# Nanobody mutants against a Thermococcus HPr domain-containing protein

Target, the HPr domain-containing protein from Thermococcus: MKIRKKVVVKNPEGLHARPASELVKALLGVSSEVYIVYKGMKANAKSILNILSLGVDPGAEVEVIVSGEDAEKVIEIVEGILDGEAKK

Starting nanobody binder, numbered sequentially along the chain: QVQLVESGGGLVQAGGSLRLSCAASGRTDSIVLMAWFRQAPGKEREFVAAVFRSGRTFYADSVKGRFTISRDNAKNTVFLQMNSLKPEDTAVYYCAALVGYPAGGYIFFEEYWGQGTQVTVSS

The predicted pose of the binder on its target:
């Protein structure tokens, strides 16, 4: 199963060090492949270095691509972090 | 292909300072960021600090205010100045570089890692 979704990053920290770390931690043990696409760059969301390299600031729109059996659940986890809800 | 060599590790007393260096060689023109990670025995490798080619920096909360990452663009070298060291900072410190490459209409990233340098902080 493959889900592609455009998401505006509402997290006030964008996808910098702390939200990037939260994303990688949330994806530990997830079997689905997860990519974030921004300005023609396709970053492995399970790698903090990949995410940081995108330079995603608050308000930017990214495309999230999830491929795997649990893609619907995984996309919701990613959206929550991009939206700034991961603290809960 | 990129090679990374760390140096500057050693034994230091708590409250002391060390400066780590990482020299990059090979195809360094495609490096988009360089970073430091660390791994203590029995723990997962954790992010410490990163610096982009632009000079923009990021730090883990545990080291913010004590550690400073910097780079010398002319020599493709990144440094980690570690002040106010604590026993909890004891770890092998790894340098990493992220290289961008085009594939399938996108820019993808490949990670390169150094061999690590030991930092030991005694109480």

All structures and effects on binding were computed predictions rather than measurements.

## 1. S54G

Ser54, in the binder's CDR2, had no stable contact with the target. Predicted affinity was essentially unchanged by the change, and the starting design remained the running best. Glycine made no lasting contact either, so the lost hydroxyl had probably contributed little.

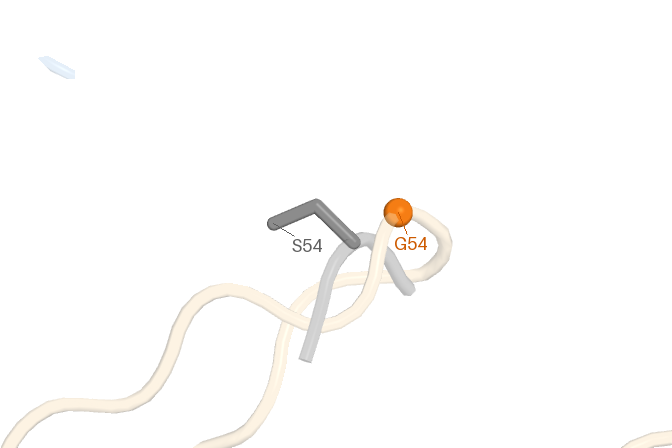
S54G, with no target residue near enough to draw; close-ups show old side chains in gray, new ones in orange and target residues in blue. Here and below, any dashes link polar atoms that lie close in one sampled model; some don't hold up in repeat predictions, and the text doesn't count them.

## 2. L33Y

Leu33 in CDR1 lay against the target's helical Leu52. The mutant scored below the running best and was dropped. Tyr33 packed against target Leu49 and Ser53 and hydrogen-bonded to the Leu49 backbone, while binder Ala96 also reached Leu49. Despite these gains, a long, polar-tipped ring may have fitted this patch less well than leucine.

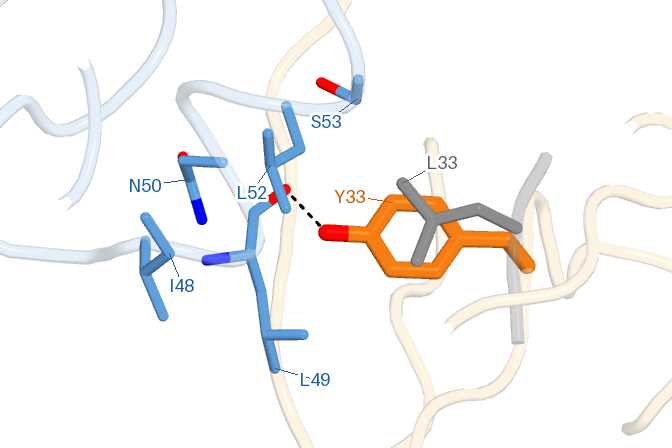
L33Y beside target Leu49, Leu52 and Ser53.

## 3. F58H + E111I

Phe58 in CDR2 touched target His16, while Glu111 in CDR3 hydrogen-bonded to target Ser47 and rested on Leu49. Predicted affinity increased, and this mutant became the running best. His58 contacted both His16 and Leu52. Ile111 gave up the hydrogen bond but stayed on Leu49, joined by binder Leu33, Ala35 and Phe47. A more nonpolar enclosure for that leucine was a plausible reason, although neither change was tested alone.

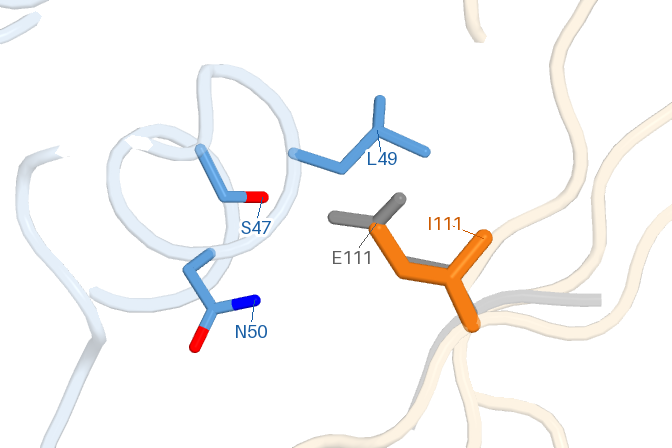
E111I with target Ser47, Leu49 and Asn50.

## 4. R53K + F108E + I111P

In the binder, Arg53 of CDR2 had no persistent contact, Phe108 of CDR3 lay on target Lys42, and Ile111 on target Leu49. The modelled interface deteriorated, so the changes were discarded. Lys53 stayed uninvolved, and Glu108 packed against Lys42 without forming a salt bridge. Pro111 and binder Phe47 both lost hold of Leu49, and uncovering it may have contributed.

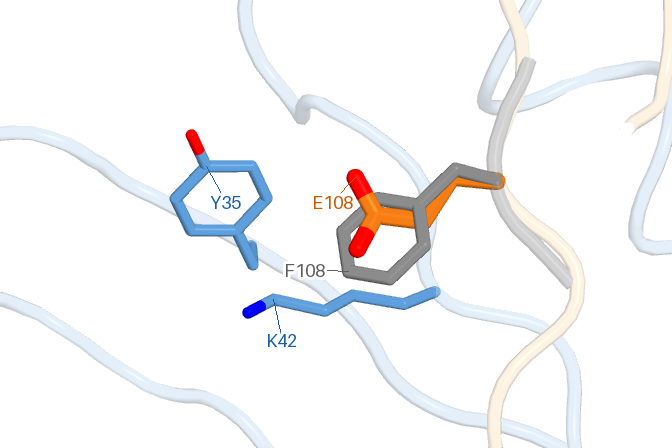
F108E with target Tyr35 and Lys42.

## 5. Y59V + F109T

Tyr59 in CDR2 only grazed target Ala17, whereas Phe109 in CDR3 packed against target Met41, Asn50 and Ser53. Predicted affinity decreased sharply, and the running best stood. No reliable binding arrangement emerged. Losing the well-engaged phenyl ring seemed the likelier cause, but the valine could not be excluded.

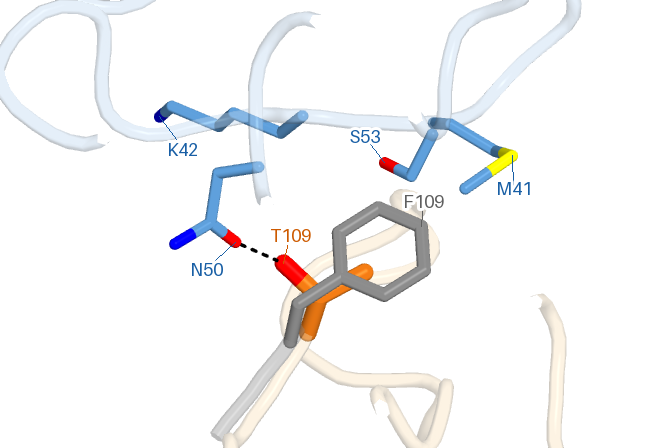
F109T with target Met41, Lys42, Asn50 and Ser53.

## 6. F52W + Y106D

The binder's Phe52, in CDR2, rested on target Leu52 and Ser53, and its Tyr106, in CDR3, on the strand residues Val37 and Lys42. This pair scored far below the running best and was not kept. The complex could not be modelled with confidence. Tryptophan may have crowded the helix, or aspartate may have been a poor cover for valine.

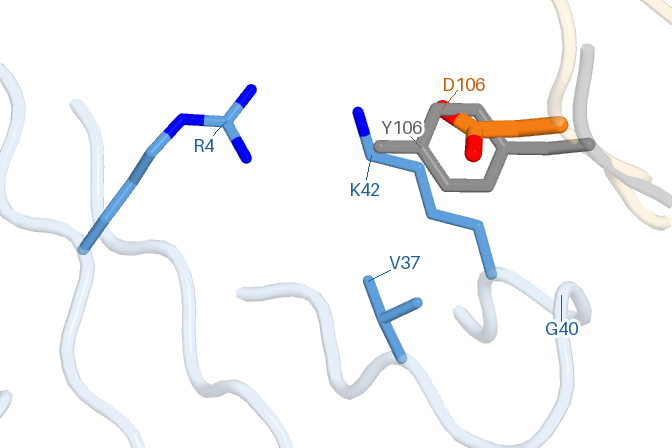
Y106D with target Arg4, Val37, Gly40 and Lys42.

## 7. L33I

In the running best, binder Leu33 contacted target Leu49. Its replacement left predicted affinity about level and was not carried forward. Ile33 retained Leu49 and added Ser53, suggesting that either branched aliphatic side chain could serve here.

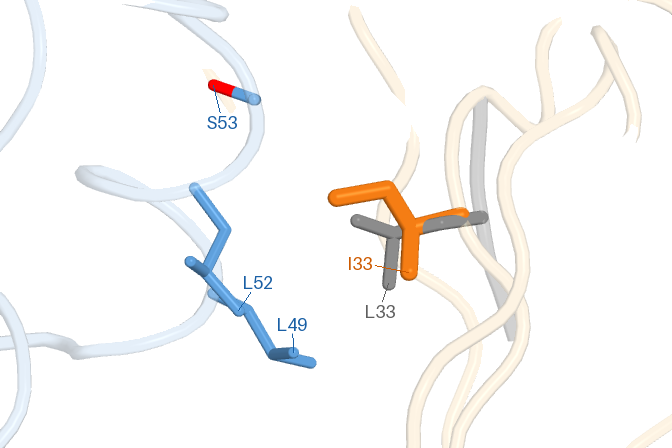
L33I with target Leu49, Leu52 and Ser53.

## 8. H58Y + F109Q

Binder His58 touched target His16 and Leu52, and Phe109 covered target Met41, Asn50 and Ser53. Together the changes were expected to reduce affinity greatly, and both were abandoned. Tyr58 kept its neighbours, reached Ala17 and hydrogen-bonded to His16, while binder Arg56 formed a salt bridge with target Asp57. Gln109, however, only brushed the surface that phenylalanine had covered, a loss that probably outweighed those additions.

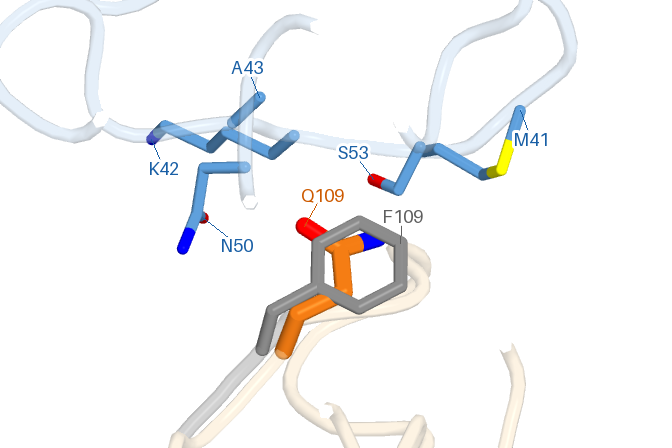
F109Q with target Met41, Ala43, Asn50 and Ser53.

## 9. F109N

This mutant altered only the binder's Phe109, which lay against target Met41, Asn50 and Ser53. The modelled interface deteriorated severely, leaving the running best in place. Asn109 made a backbone hydrogen bond to Asn50 and a hydrogen bond to Ser53, but the packing disappeared. Polar bonds apparently could not replace a large nonpolar surface between the target's strand and helix.

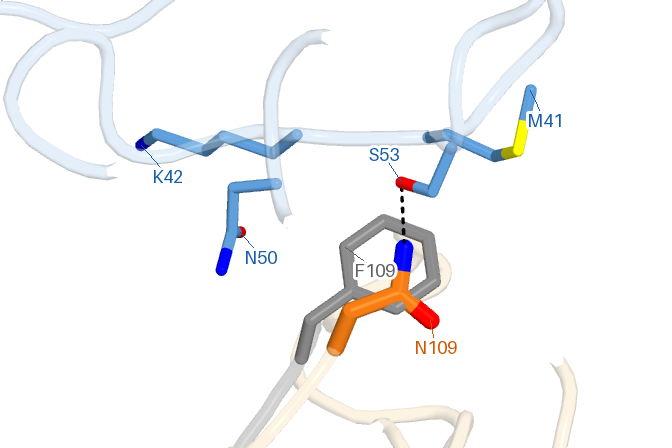
F109N with target Met41, Lys42, Asn50 and Ser53.

## 10. F52S

Binder Phe52 packed against target Leu52 and Ser53. The change was expected to enhance affinity and was adopted into the running best. Ser52 had no stable contact itself, but binder Leu33 picked up Leu52 and Arg56 formed a salt bridge with target Asp57, although His58 left His16. Removing the ring may have given neighbouring residues room to settle against the target.

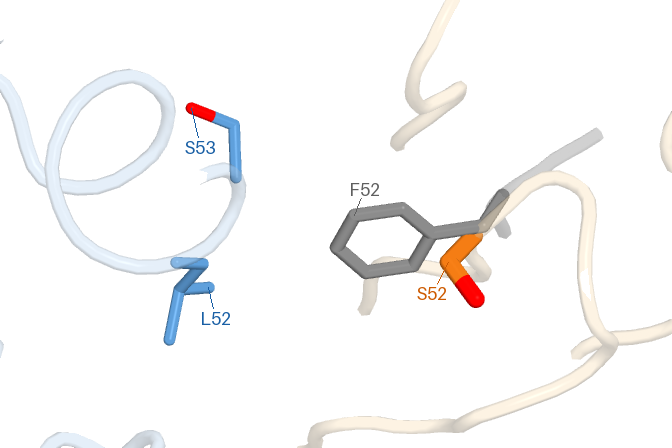
F52S with target Leu52 and Ser53.

## 11. L33I

With serine at binder position 52, Leu33 now touched both target Leu49 and Leu52. The mutant scored on a par with the running best, which was retained. Ile33 met both leucines only lightly, and binder Phe47 and Ile111 lost Leu49. The contacts did not explain why this looser packing carried no evident cost.

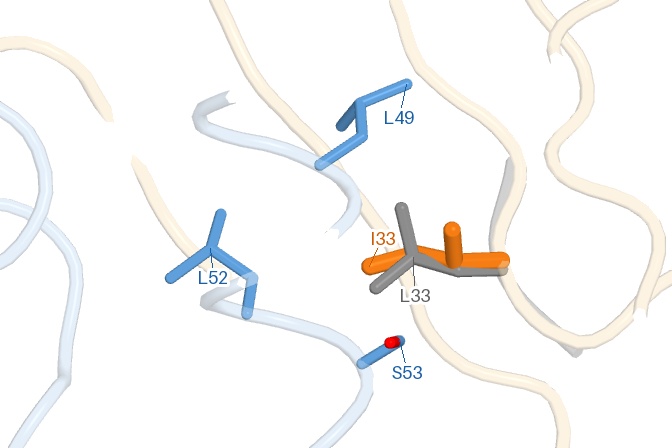
L33I in the Ser52 binder, with target Leu49, Leu52 and Ser53.

## 12. D29S

Asp29 in CDR1 made no regular contact with the target. There was no appreciable shift in predicted affinity, and the aspartate stayed. Ser29 was equally detached, although binder His58 regained target His16. Charge at this position seemed to matter little.

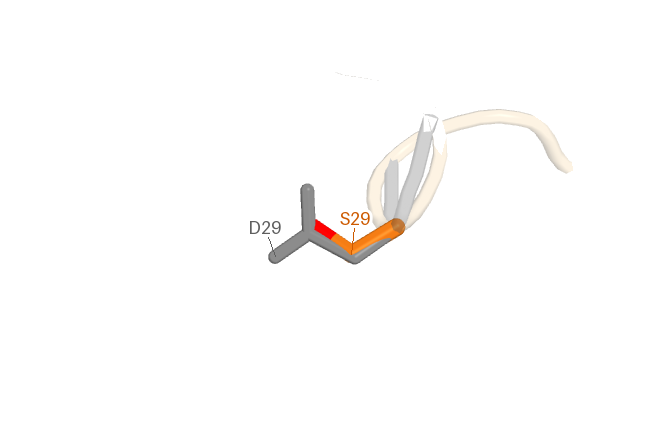
D29S, with no target residue close enough to be shown.

## 13. H58N + F108D

The binder's His58 lay on target Leu52, and its Phe108 on target Lys42. A large decrease in predicted affinity followed, and the mutant was set aside. Asn58 kept Leu52, packed against Ala17 and hydrogen-bonded to its backbone, and binder Arg56 reached target Gly55. Asp108 scarcely touched Lys42. That lysine may have been better served by a ring along its aliphatic stem than by an opposite charge, though Asn58 could also have been responsible.

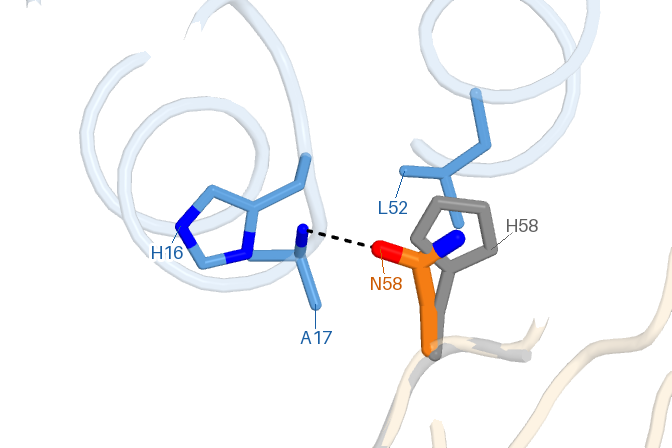
H58N with target His16, Ala17 and Leu52.

## 14. A50L + H58N + I107Q

Ala50 in CDR2 skimmed target Leu49 and Leu52, and His58 contacted Leu52. Ile107 in CDR3 packed on target Met41 and formed backbone-to-backbone hydrogen bonds with Gly40 and Lys42. The mutant scored far below the running best and went no further. Gln107 preserved the isoleucine's contacts, whereas Asn58 only grazed His16 and Ala17. Leu50 engaged both target leucines, but binder Leu33 lost Leu52 and Phe47 lost Leu49, so the added bulk may have displaced existing packing.

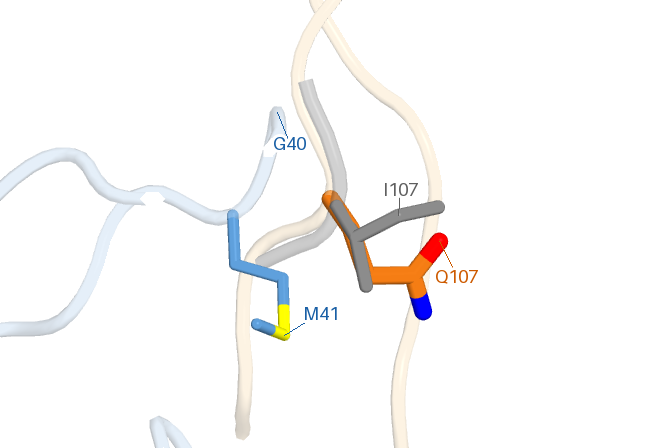
I107Q with target Gly40 and Met41.

## 15. S30N + L33I + L98G

Ser30 in CDR1 had no stable contact, Leu33 touched target Leu49 and Leu52, and Leu98 in CDR3 rested on Leu49. The modelled interface improved, making this the new running best. Asn30 remained uninvolved, Ile33 held both leucines, and Gly98 lightly touched Leu49 and Ser53. Binder Phe109 gained a backbone hydrogen bond to Asn50 and His58 regained His16, while Phe47 lost Leu49. Glycine may have let CDR3 sit closer, but the effect could not be assigned to one change.

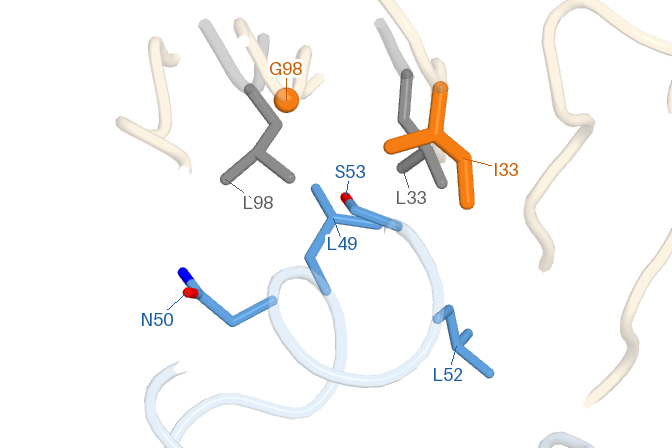
L33I and L98G with target Leu49, Asn50, Leu52 and Ser53.

## 16. Y106P + F109I

Binder Tyr106 covered target Val37 and Lys42. Phe109 packed against target Met41, Ala43, Asn50 and Ser53, with a backbone hydrogen bond to Asn50. Predicted affinity decreased, and neither change was kept. Pro106 lost Val37 and Ile109 lost Ala43, though the other contacts survived. Both smaller side chains probably lacked the reach of the rings.

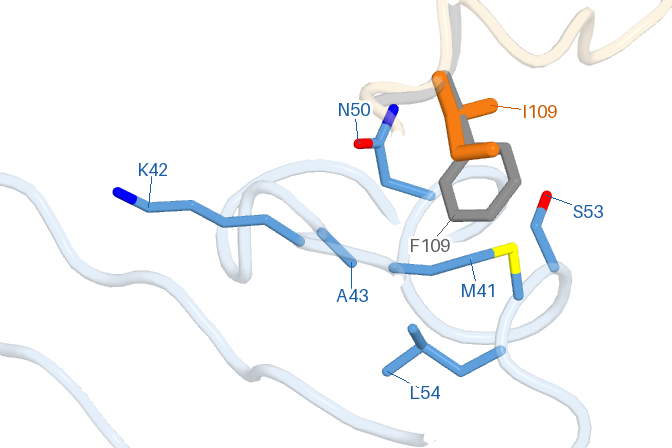
F109I with target Met41, Ala43, Asn50 and Ser53.

## 17. I33W + F109S

Binder Ile33 sat on target Leu49 and Leu52, and Phe109 spanned target Met41, Ala43, Asn50 and Ser53. The modelled interface deteriorated drastically, and the running best was unchanged. No dependable placement of the binder was found. Serine probably left the phenylalanine's site unfilled, and tryptophan may also have been too bulky for the leucines.

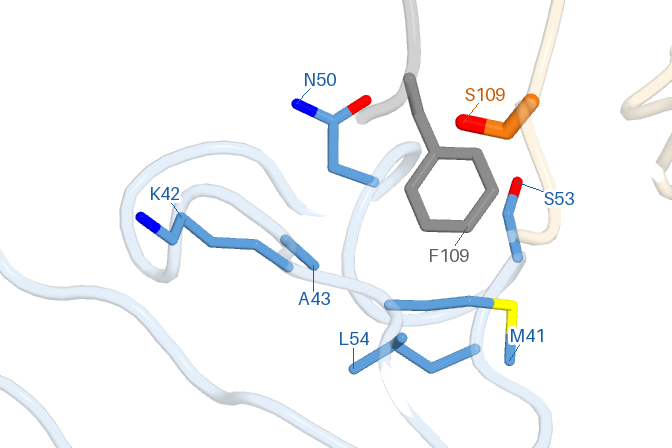
F109S with target Met41, Ala43, Asn50 and Ser53.

## 18. F109Y

This change added a hydroxyl to binder Phe109, whose packing partners were target Met41, Ala43, Asn50 and Ser53. The mutant scored below the running best and was not pursued. Tyr109 kept the backbone hydrogen bond to Asn50 and the other packing, but lost Ala43. The site may have had little room for a polar tip on the ring.

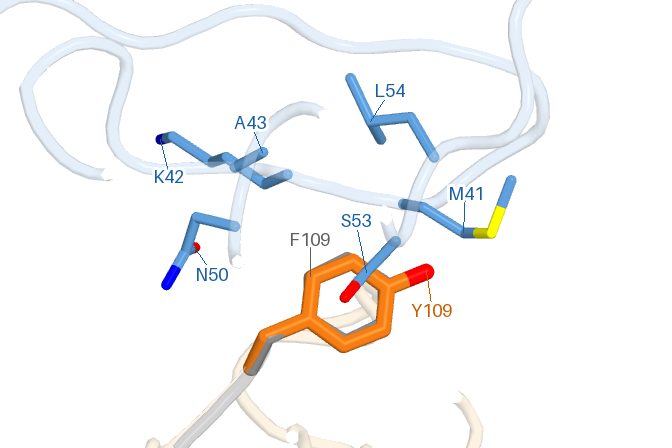
F109Y with target Met41, Ala43, Asn50 and Ser53.

## 19. A50Q + G105R + Y106R

Binder Ala50 lay at the fringe of target Leu49 and Leu52, Gly105 in CDR3 brushed target Gly40, and Tyr106 covered Val37 and Lys42. The combination was expected to reduce affinity steeply and was discarded. The modelled complex was too uncertain for contacts to be assigned. The arginines may have been repelled by target Arg4 and Lys42, or glutamine may have crowded the leucines.

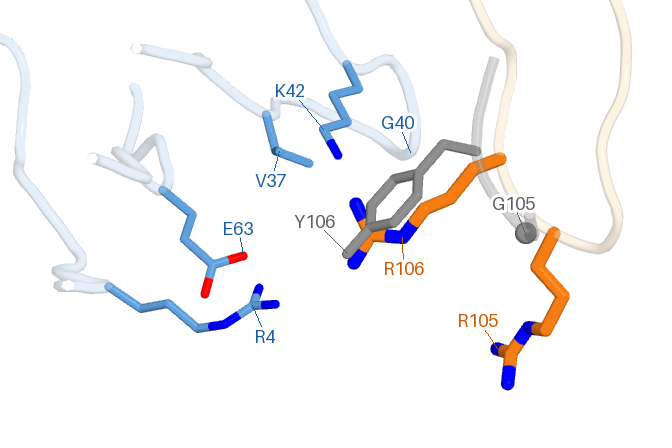
G105R and Y106R with target Arg4, Val37, Gly40, Lys42 and Glu63.

## The best design and the target's preferences

Mutant 15 was the best overall, carrying S30N + L33I + F52S + F58H + L98G + E111I. Its interface was modelled with confidence, and its predicted affinity was far above that of the starting design.

Its sequence: QVQLVESGGGLVQAGGSLRLSCAASGRTDNIVIMAWFRQAPGKEREFVAAVSRSGRTHYADSVKGRFTISRDNAKNTVFLQMNSLKPEDTAVYYCAAGVGYPAGGYIFFEIYWGQGTQVTVSS

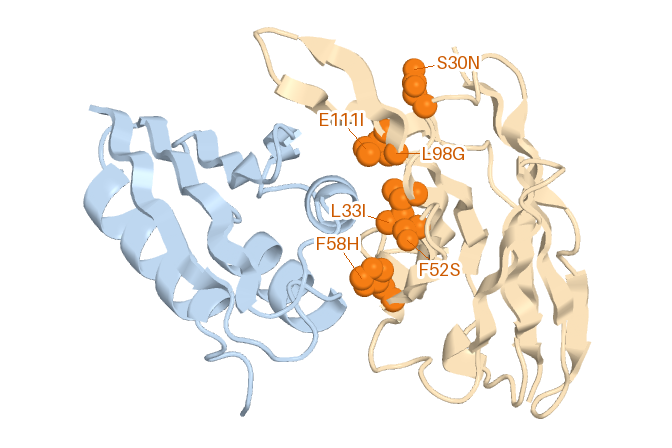
The whole final complex, with the target in pale blue, the binder in pale orange and side chains that differ from the start as orange spheres.

The predictions favored a close, nonpolar cover for the target's helical Ile48, Leu49 and Leu52, supplied by binder Ile33, Ala35, Ile111 and the framework residues Phe37 and Phe47. Position 33 accepted leucine or isoleucine. Small residues suited position 52 and, on evidence from combined changes only, positions 50 and 98. At the edge, binder His58 met target His16 and Leu52, and Arg56 hydrogen-bonded to the backbone of target Glu13 and Val56.

The clearest predicted preference was for phenylalanine at binder position 109, against target Met41, Ala43, Asn50 and Ser53. Every mutant replacing it fared less well, especially those with small or flexible polar residues there. Beside it, the Ile107 backbone paired with target Gly40 and Lys42, while Tyr106 and Phe108 laid their rings against Lys42 and, respectively, Val37 and Tyr35.

The predictions argued against trading these rings for charged residues or adding bulk at positions 33, 50 and 52, although most such changes were tested only in combination. Overall, they favored well-fitted nonpolar packing over extra hydrogen bonds.